Interviewer: How does a nanobody grip a patch of methionines and other greasy side chains bordered by polar and charged groups? That is the problem posed by this site on PTS sugar transporter subunit IIA from Erysipelotrichales.

The target sequence: MFSLFSKETVLYAPVNGKIIRIEDVPDQVFASKMMGEGVGFVNDGNEIYAPCDAKVIMVPSSKHAIGLKTKKGIELLIHIGLDTVNLNGEGFQVHVKENDSVKRGQLLISYDKHLMEKKKINLITPLVITNSSEYIIEKLVEESQIGINDKVLIVK

The starting nanobody: DVQLVESGGGLVQAGGSLGLSCAASGTIISYSIMGWYRQAPGKQREMVATSNNKGKTDYADSAKGRFTISRDNAKNTVYLQMNSLKPEDTAVYYCNYIELVLGVIGYRYWGQGTQVTVSS

Computed backbone of the complex, before any changes:
Amino acid sequence: MFSLFSKETVLYAPVNGKIIRIEDVPDQVFASKMMGEGVGFVNDGNEIYAPCDAKVIMVPSSKHAIGLKTKKGIELLIHIGLDTVNLNGEGFQVHVKENDSVKRGQLLISYDKHLMEKKKINLITPLVITNSSEYIIEKLVEESQIGINDKVLIVK
Amino acid sequence: DVQLVESGGGLVQAGGSLGLSCAASGTIISYSIMGWYRQAPGKQREMVATSNNKGKTDYADSAKGRFTISRDNAKNTVYLQMNSLKPEDTAVYYCNYIELVLGVIGYRYWGQGTQVTVSS
Repeated sequence: MFSLFSKETVLYAPVNGKIIRIEDVPDQVFASKMMGEGVGFVNDGNEIYAPCDAKVIMVPSSKHAIGLKTKKGIELLIHIGLDTVNLNGEGFQVHVKENDSVKRGQLLISYDKHLMEKKKINLITPLVITNSSEYIIEKLVEESQIGINDKVLIVK
Repeated sequence: DVQLVESGGGLVQAGGSLGLSCAASGTIISYSIMGWYRQAPGKQREMVATSNNKGKTDYADSAKGRFTISRDNAKNTVYLQMNSLKPEDTAVYYCNYIELVLGVIGYRYWGQGTQVTVSS
């Protein structure tokens, strides 16, 4: 059956702040795309929002990241700051749990930005599509101010 | 406990080749990101090569075309083949293991390093 159900999936910014290229994230694992295609963010706030409608498939015990899966099967990882697994959950508050369905723009995680800054944590936040080899990724913006109502990626 | 043991370093003349290996224990490398980094005297540690669990590799510009990272999952070992060596490749080479826990970056582990010296 020829189908027009190959509808594009739009990803919105998960933060209010600045978008940067994944290659400019100062972590070689993300910058070399070892985790997949994506973008990085500089968060002006301390909150992480769902970039699309999805199911929460993973929240690590250290609360420094969240994995999402869309109905179409797109797998997303939002990684809050760099090397933040080493905080062992300190300063993070998770507002959802594994297997929750979330709506685009829903609050997922907040964190104590003052604590992170005191500890000199790099808070650049990658958003990657961990199965990006299965899709065509179109980047809609590059190095600009964005908010949670701005489209940043199209996944085809 | 995760342990990484590098071997294969040594003294080699410029233009020569060396093969490094990194044997991992206390974990399995097939679901990890592995890398080789190096640190020359007075310099910061820099990435040389990385490999993920899906066969993607990346290299520093200084290594492209000369160095090859590879894995043997059965031996739980990652390799760095270094060809056309230059004196500026002289450094301690470190194996890096990055834990993936359900697809999320976990802890990072380092080996003790192996010295590579390239004479002119």

Designer: It must bury the greasy parts without stranding the polar ones. All structures and binding effects here come from calculation, not measurement. Numbering runs sequentially along each chain, not by an antibody scheme. Every replacement is in the binder, and each design is compared with the template, the best so far.

Interviewer: Is binding preserved, improved or reduced following N53→W, L102→G and I105→V? In CDR2, N53 has no steady contact. In CDR3, L102 rests on target M58, while I105 covers target V29, F30 and M35 and hydrogen-bonds through its backbone to H64.

Designer: Improved, as predicted, so this becomes the template. W53 reaches target M35, G102 only grazes M58, and V105 meets M35 and H79 while keeping the backbone bond. Aromatic rings pair well with methionine, which may help, but no single replacement can take the credit.

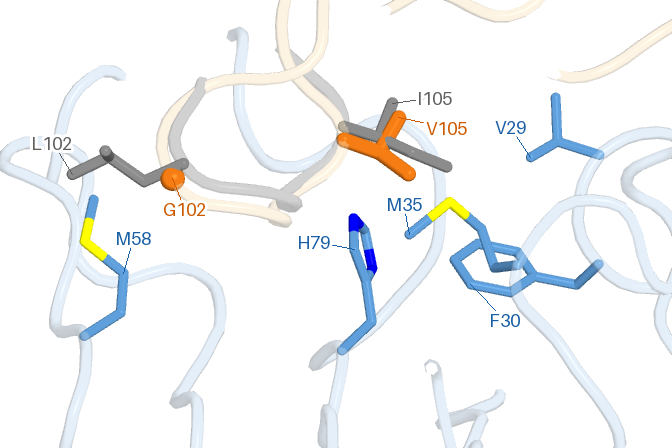
I105→V and L102→G near target V29, F30, M35, M58 and H79, with old side chains gray, new ones orange and target residues blue. Dashes in these pictures mark polar contacts in a single prediction; the discussion ignores those that don't recur across predictions.

Interviewer: T57 in CDR2 only brushes target M34. Would dropping T57→L mean missing a better binder?

Designer: No, predicted binding is about the same, and the template stays. Leucine also just brushes M34, and binder T50 loses its contact there. The added grease apparently finds little to bury.

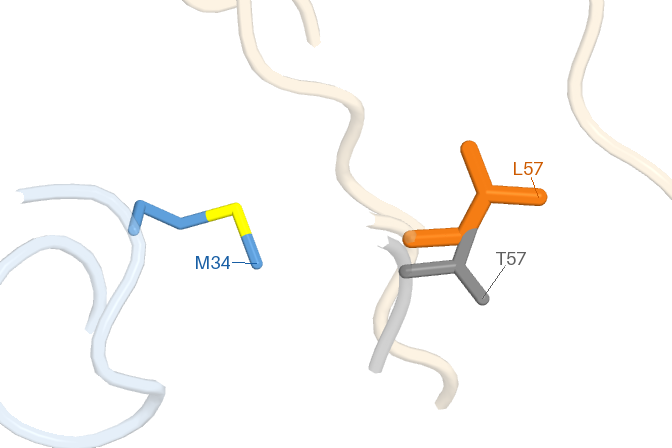
T57→L beside target M34.

Interviewer: True or false: G102→T, where glycine grazes target M58, would cost some binding.

Designer: True, the prediction is a loss. Threonine gains no firmer hold on M58, so contacts don't explain it. Perhaps the loop needs glycine's backbone freedom.

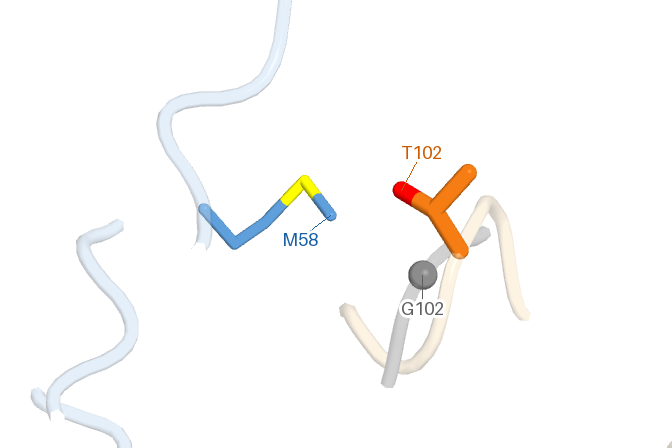
G102→T beside target M58.

Interviewer: I33 in CDR1 lies against target M34 and M35. Is binding lower or higher after I33→W?

Designer: Much lower, by prediction, with no reliable bound arrangement. The indole is probably too large for the space isoleucine fills.

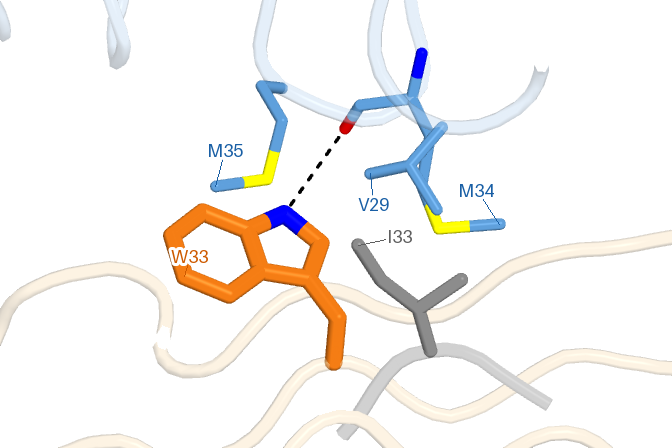
I33→W near target V29, M34 and M35.

Interviewer: G106 in CDR3 lightly touches target V85. What is your estimate for G106→F?

Designer: It weakens binding, by this estimate. The ring reaches target V29, F30, M35 and H79, but binder V105 trades M35 for V85 and loses its backbone bond to H64, while binder Y107 loses its hydrogen bond to target N88. The new packing seems to displace the loop.

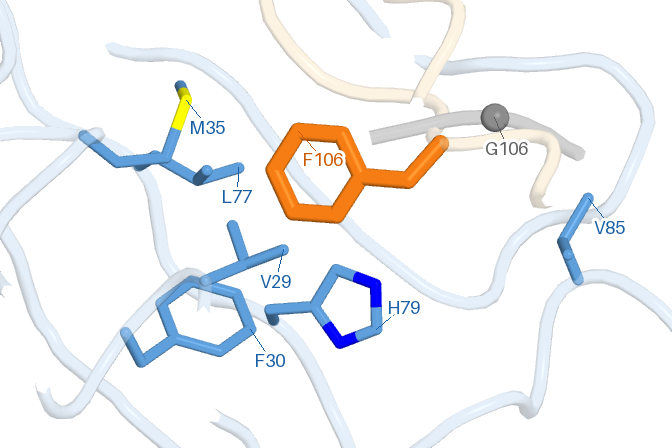
G106→F among target V29, F30, M35, L77, H79 and V85.

Interviewer: Are N52→K, K56→L and V105→A likely to hurt? In CDR2, N52 contacts target M34 and hydrogen-bonds to its backbone, and K56 lies along target K33 and M34. V105 holds target M35, H79 and H64.

Designer: Yes, badly, in the prediction, and no convincing complex emerges. Losing the asparagine's hydrogen bond or the valine's bulk could matter, but the three effects can't be separated.

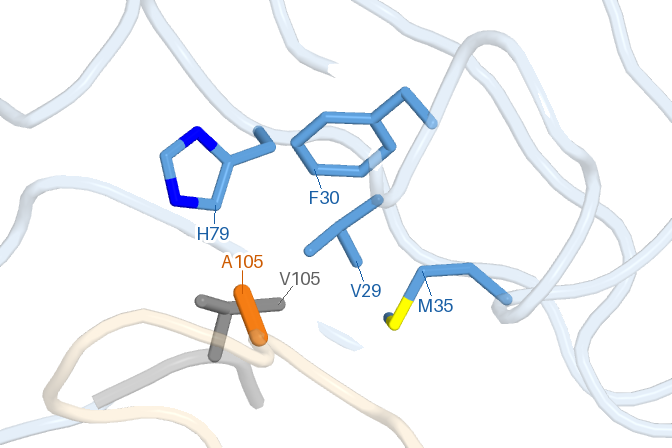
V105→A near target V29, F30, M35 and H79.

Interviewer: Is binding preserved, improved or reduced following K54→E, G102→I and Y107→L? K54 in CDR2 skims target T130, N131 and S133, and G102 skims M58. Y107 sits against target V85 and N86 and hydrogen-bonds to N88.

Designer: Greatly reduced, the modelling says, with no dependable placement. Leucine cannot make that side-chain hydrogen bond, and replacing G102 alone was already unfavorable. The charge reversal may contribute too.

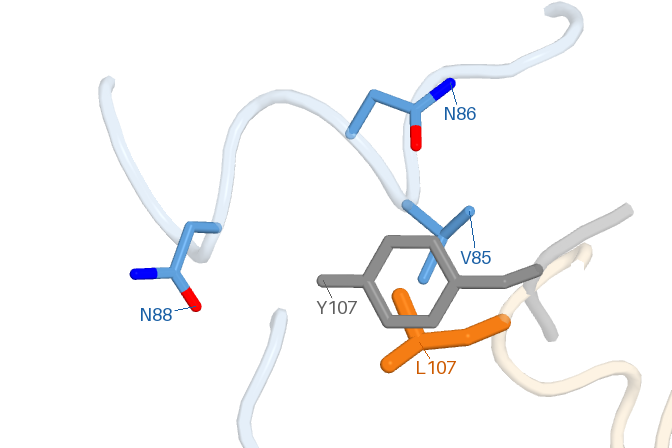
Y107→L near target V85, N86 and N88.

Interviewer: In CDR3, L100 touches target M35, and V104 touches target M58, P60 and L77. Would skipping L100→V with V104→I mean missing a better binder?

Designer: Yes, the pair is predicted to bind better and joins the template. V100 retains M35, while I104 keeps M58 and P60 and exchanges L77 for A65 and I66. Its extra carbon may fit this hydrophobic patch more snugly, though either replacement could be responsible.

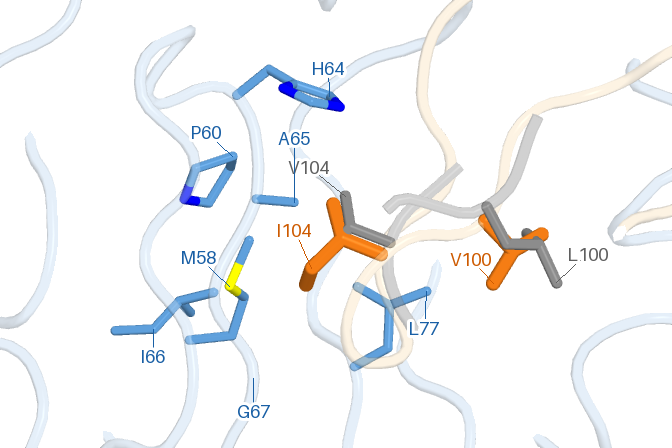
V104→I and L100→V, with target M58, P60, H64, A65, I66, G67 and L77.

Interviewer: True or false: I33→A, T57→S and G106→F would cost binding. I33 spans target M34 and M35, T57 brushes M34, and G106 brushes target V85.

Designer: True, and the computed loss is large. A33 reaches only M34, S57 has no steady partner, and binder N52 and K56 lose their packing. F106 finds target V29, F30 and H79, and binder Y37 and I104 gain contacts, evidently without compensating. G106→F was unfavorable alone, and shrinking I33 plausibly adds a cavity.

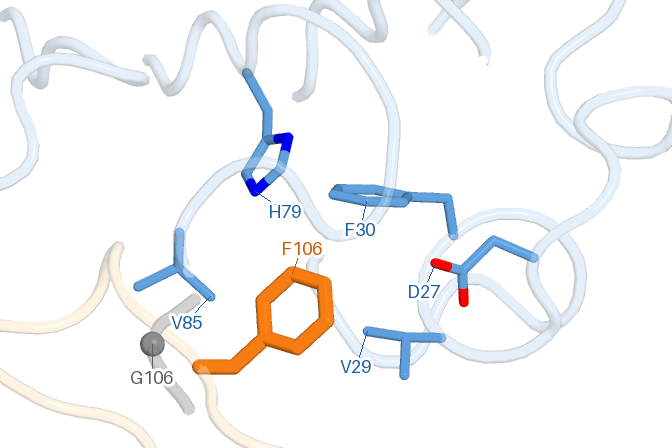
G106→F near target D27, V29, F30, H79 and V85.

Interviewer: K56 runs along target K33 and M34. Is binding lower or higher after K56→T?

Designer: Neither; it is modelled as essentially the same, so lysine stays. Threonine keeps M34 but not K33, and binder I104 lets go of target I66. Lysine's length and charge seem dispensable.

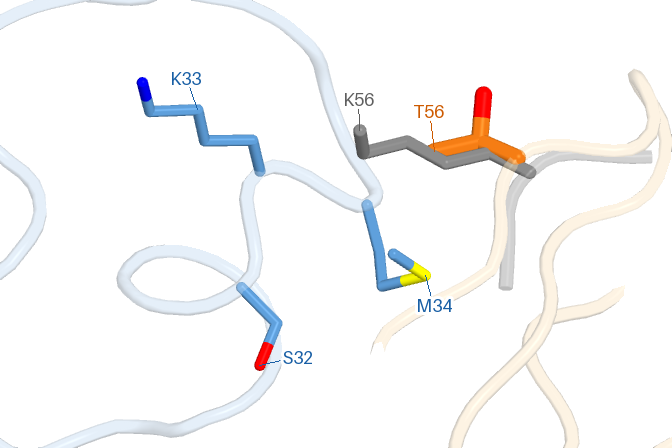
K56→T beside target S32, K33 and M34.

Interviewer: What is your estimate for I33→L, N52→V and D58→Q? I33 covers target M34 and M35, N52 bonds to the M34 backbone, and D58 in CDR2 meets target S32.

Designer: They weaken binding sharply, by this estimate, leaving no trustworthy pose. Valine cannot supply asparagine's hydrogen bond, and leucine branches differently from isoleucine. Both are suspects, but neither is isolated.

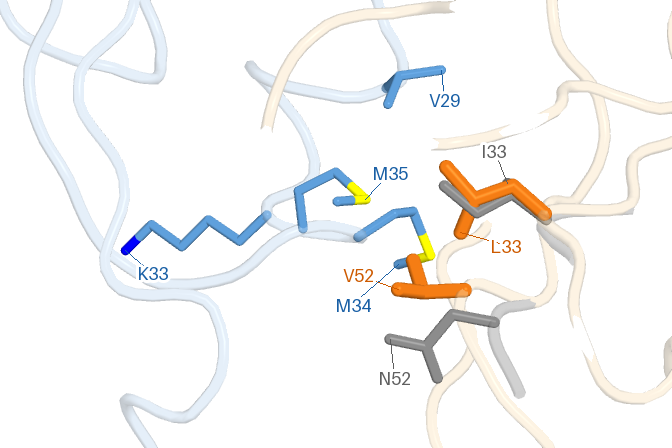
I33→L and N52→V laid onto the earlier design's pose, near target V29, K33, M34 and M35.

Interviewer: Y107 leans on target V85 and hydrogen-bonds to N88. Is Y107→R likely to hurt?

Designer: No, the predicted interaction stays about the same, as does the template. Arginine keeps both contacts and adds a hydrogen bond to target N86, while binder V105 loses target H79. A long side chain with a polar tip seems sufficient.

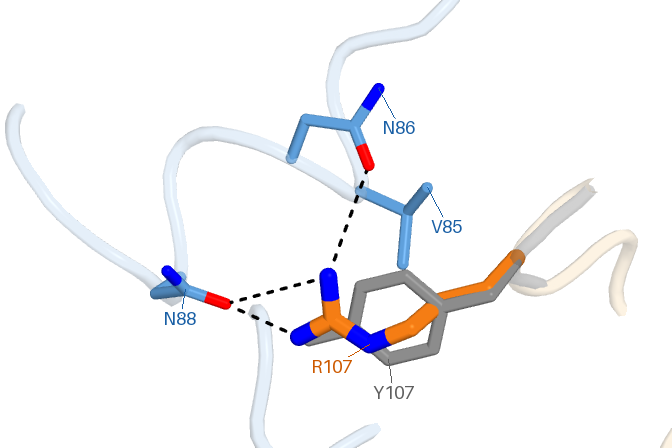
Y107→R near target V85, N86 and N88.

Interviewer: Is binding preserved, improved or reduced following I104→V and Y107→P? I104 contacts target M58, P60, A65 and I66, and Y107 contacts V85 and N88.

Designer: Reduced by a lot, in the prediction. V104 loses I66, and P107 hardly reaches V85 and has no bond to N88. Valine served at 104 in earlier templates, so I suspect the proline more, as it also constrains the backbone.

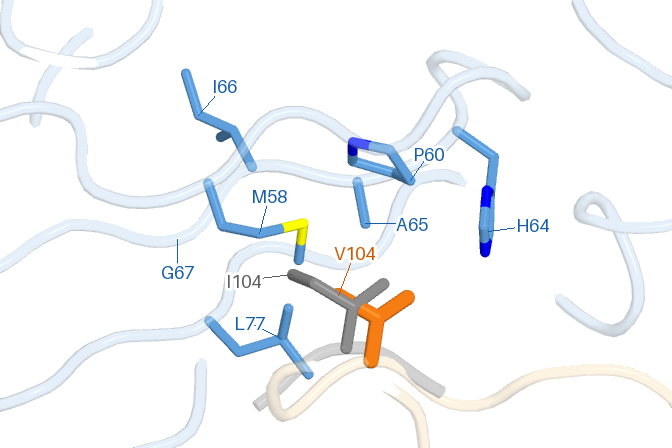
I104→V among target M58, P60, H64, A65, I66, G67 and L77.

Interviewer: D58 rests against target S32. Would dropping D58→A mean missing a better binder?

Designer: Yes, it is predicted to bind better and becomes the template. Alanine only skims target S32 and M34, so added contact isn't the explanation. It may spare the cost of stripping water from a carboxylate that had no salt bridge to the target.

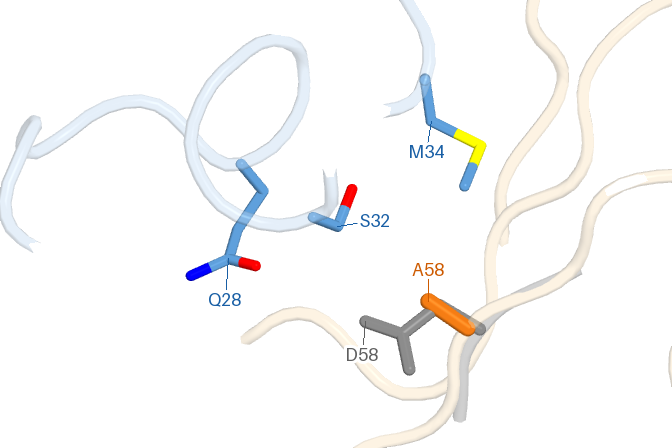
D58→A near target Q28, S32 and M34.

Interviewer: True or false: T57→I, where threonine brushes target M34, would cost binding.

Designer: False; predicted binding is retained, and the template is unchanged. Like leucine, isoleucine scarcely meets M34, suggesting a peripheral position.

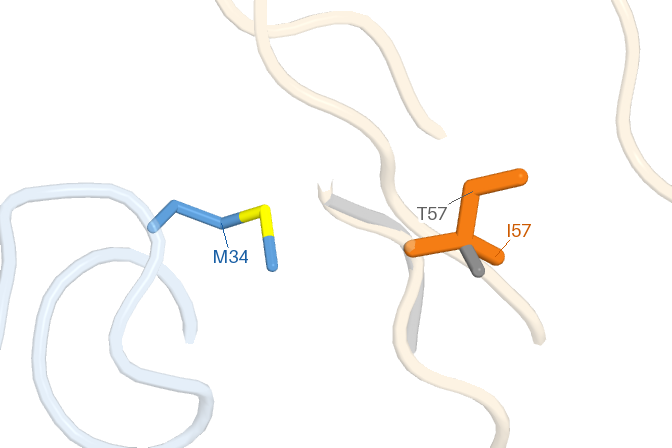
T57→I beside target M34.

Interviewer: Which design is best overall?

Designer: The one carrying N53→W, D58→A, L100→V, L102→G, V104→I and I105→V. It is predicted to bind far better than the start, with a confidently modelled interface.

Its sequence: DVQLVESGGGLVQAGGSLGLSCAASGTIISYSIMGWYRQAPGKQREMVATSNWKGKTAYADSAKGRFTISRDNAKNTVYLQMNSLKPEDTAVYYCNYIEVVGGIVGYRYWGQGTQVTVSS

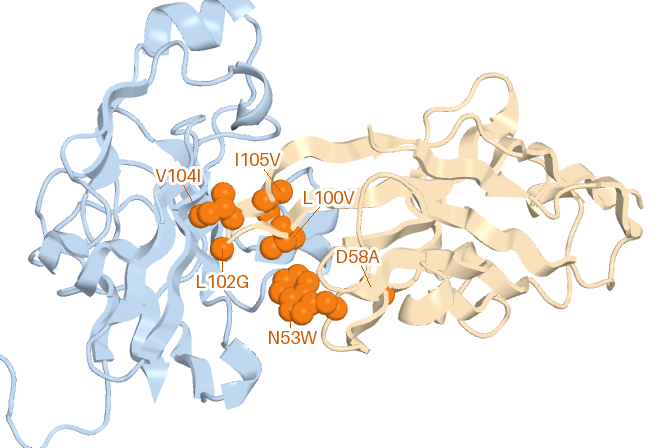
The final complex, with the target pale blue, the binder pale orange and side chains that differ from the start as orange spheres.

Interviewer: What does this target want from a binder?

Designer: The predictions favor closely fitted hydrophobic side chains: binder I33, W53, V100 and V105 around target M35, with I33 also covering M34, and I104 on the patch around target M58 and P60. Polar anchors accompany them: binder N52 and K54 to the target backbone at M34 and T130, the V105 backbone to target H64, and binder R108 in salt bridges with target D27 and D83, though R108 was never varied.

In the binder, they favor tyrosine or arginine at 107 to reach target N88, alanine over aspartate at 58, and glycine at 102 and 106, while 56 and 57 look tolerant. They argue against bulk at 33 or 106 and, less certainly, against removing the hydrogen-bonding groups at 52 and 107.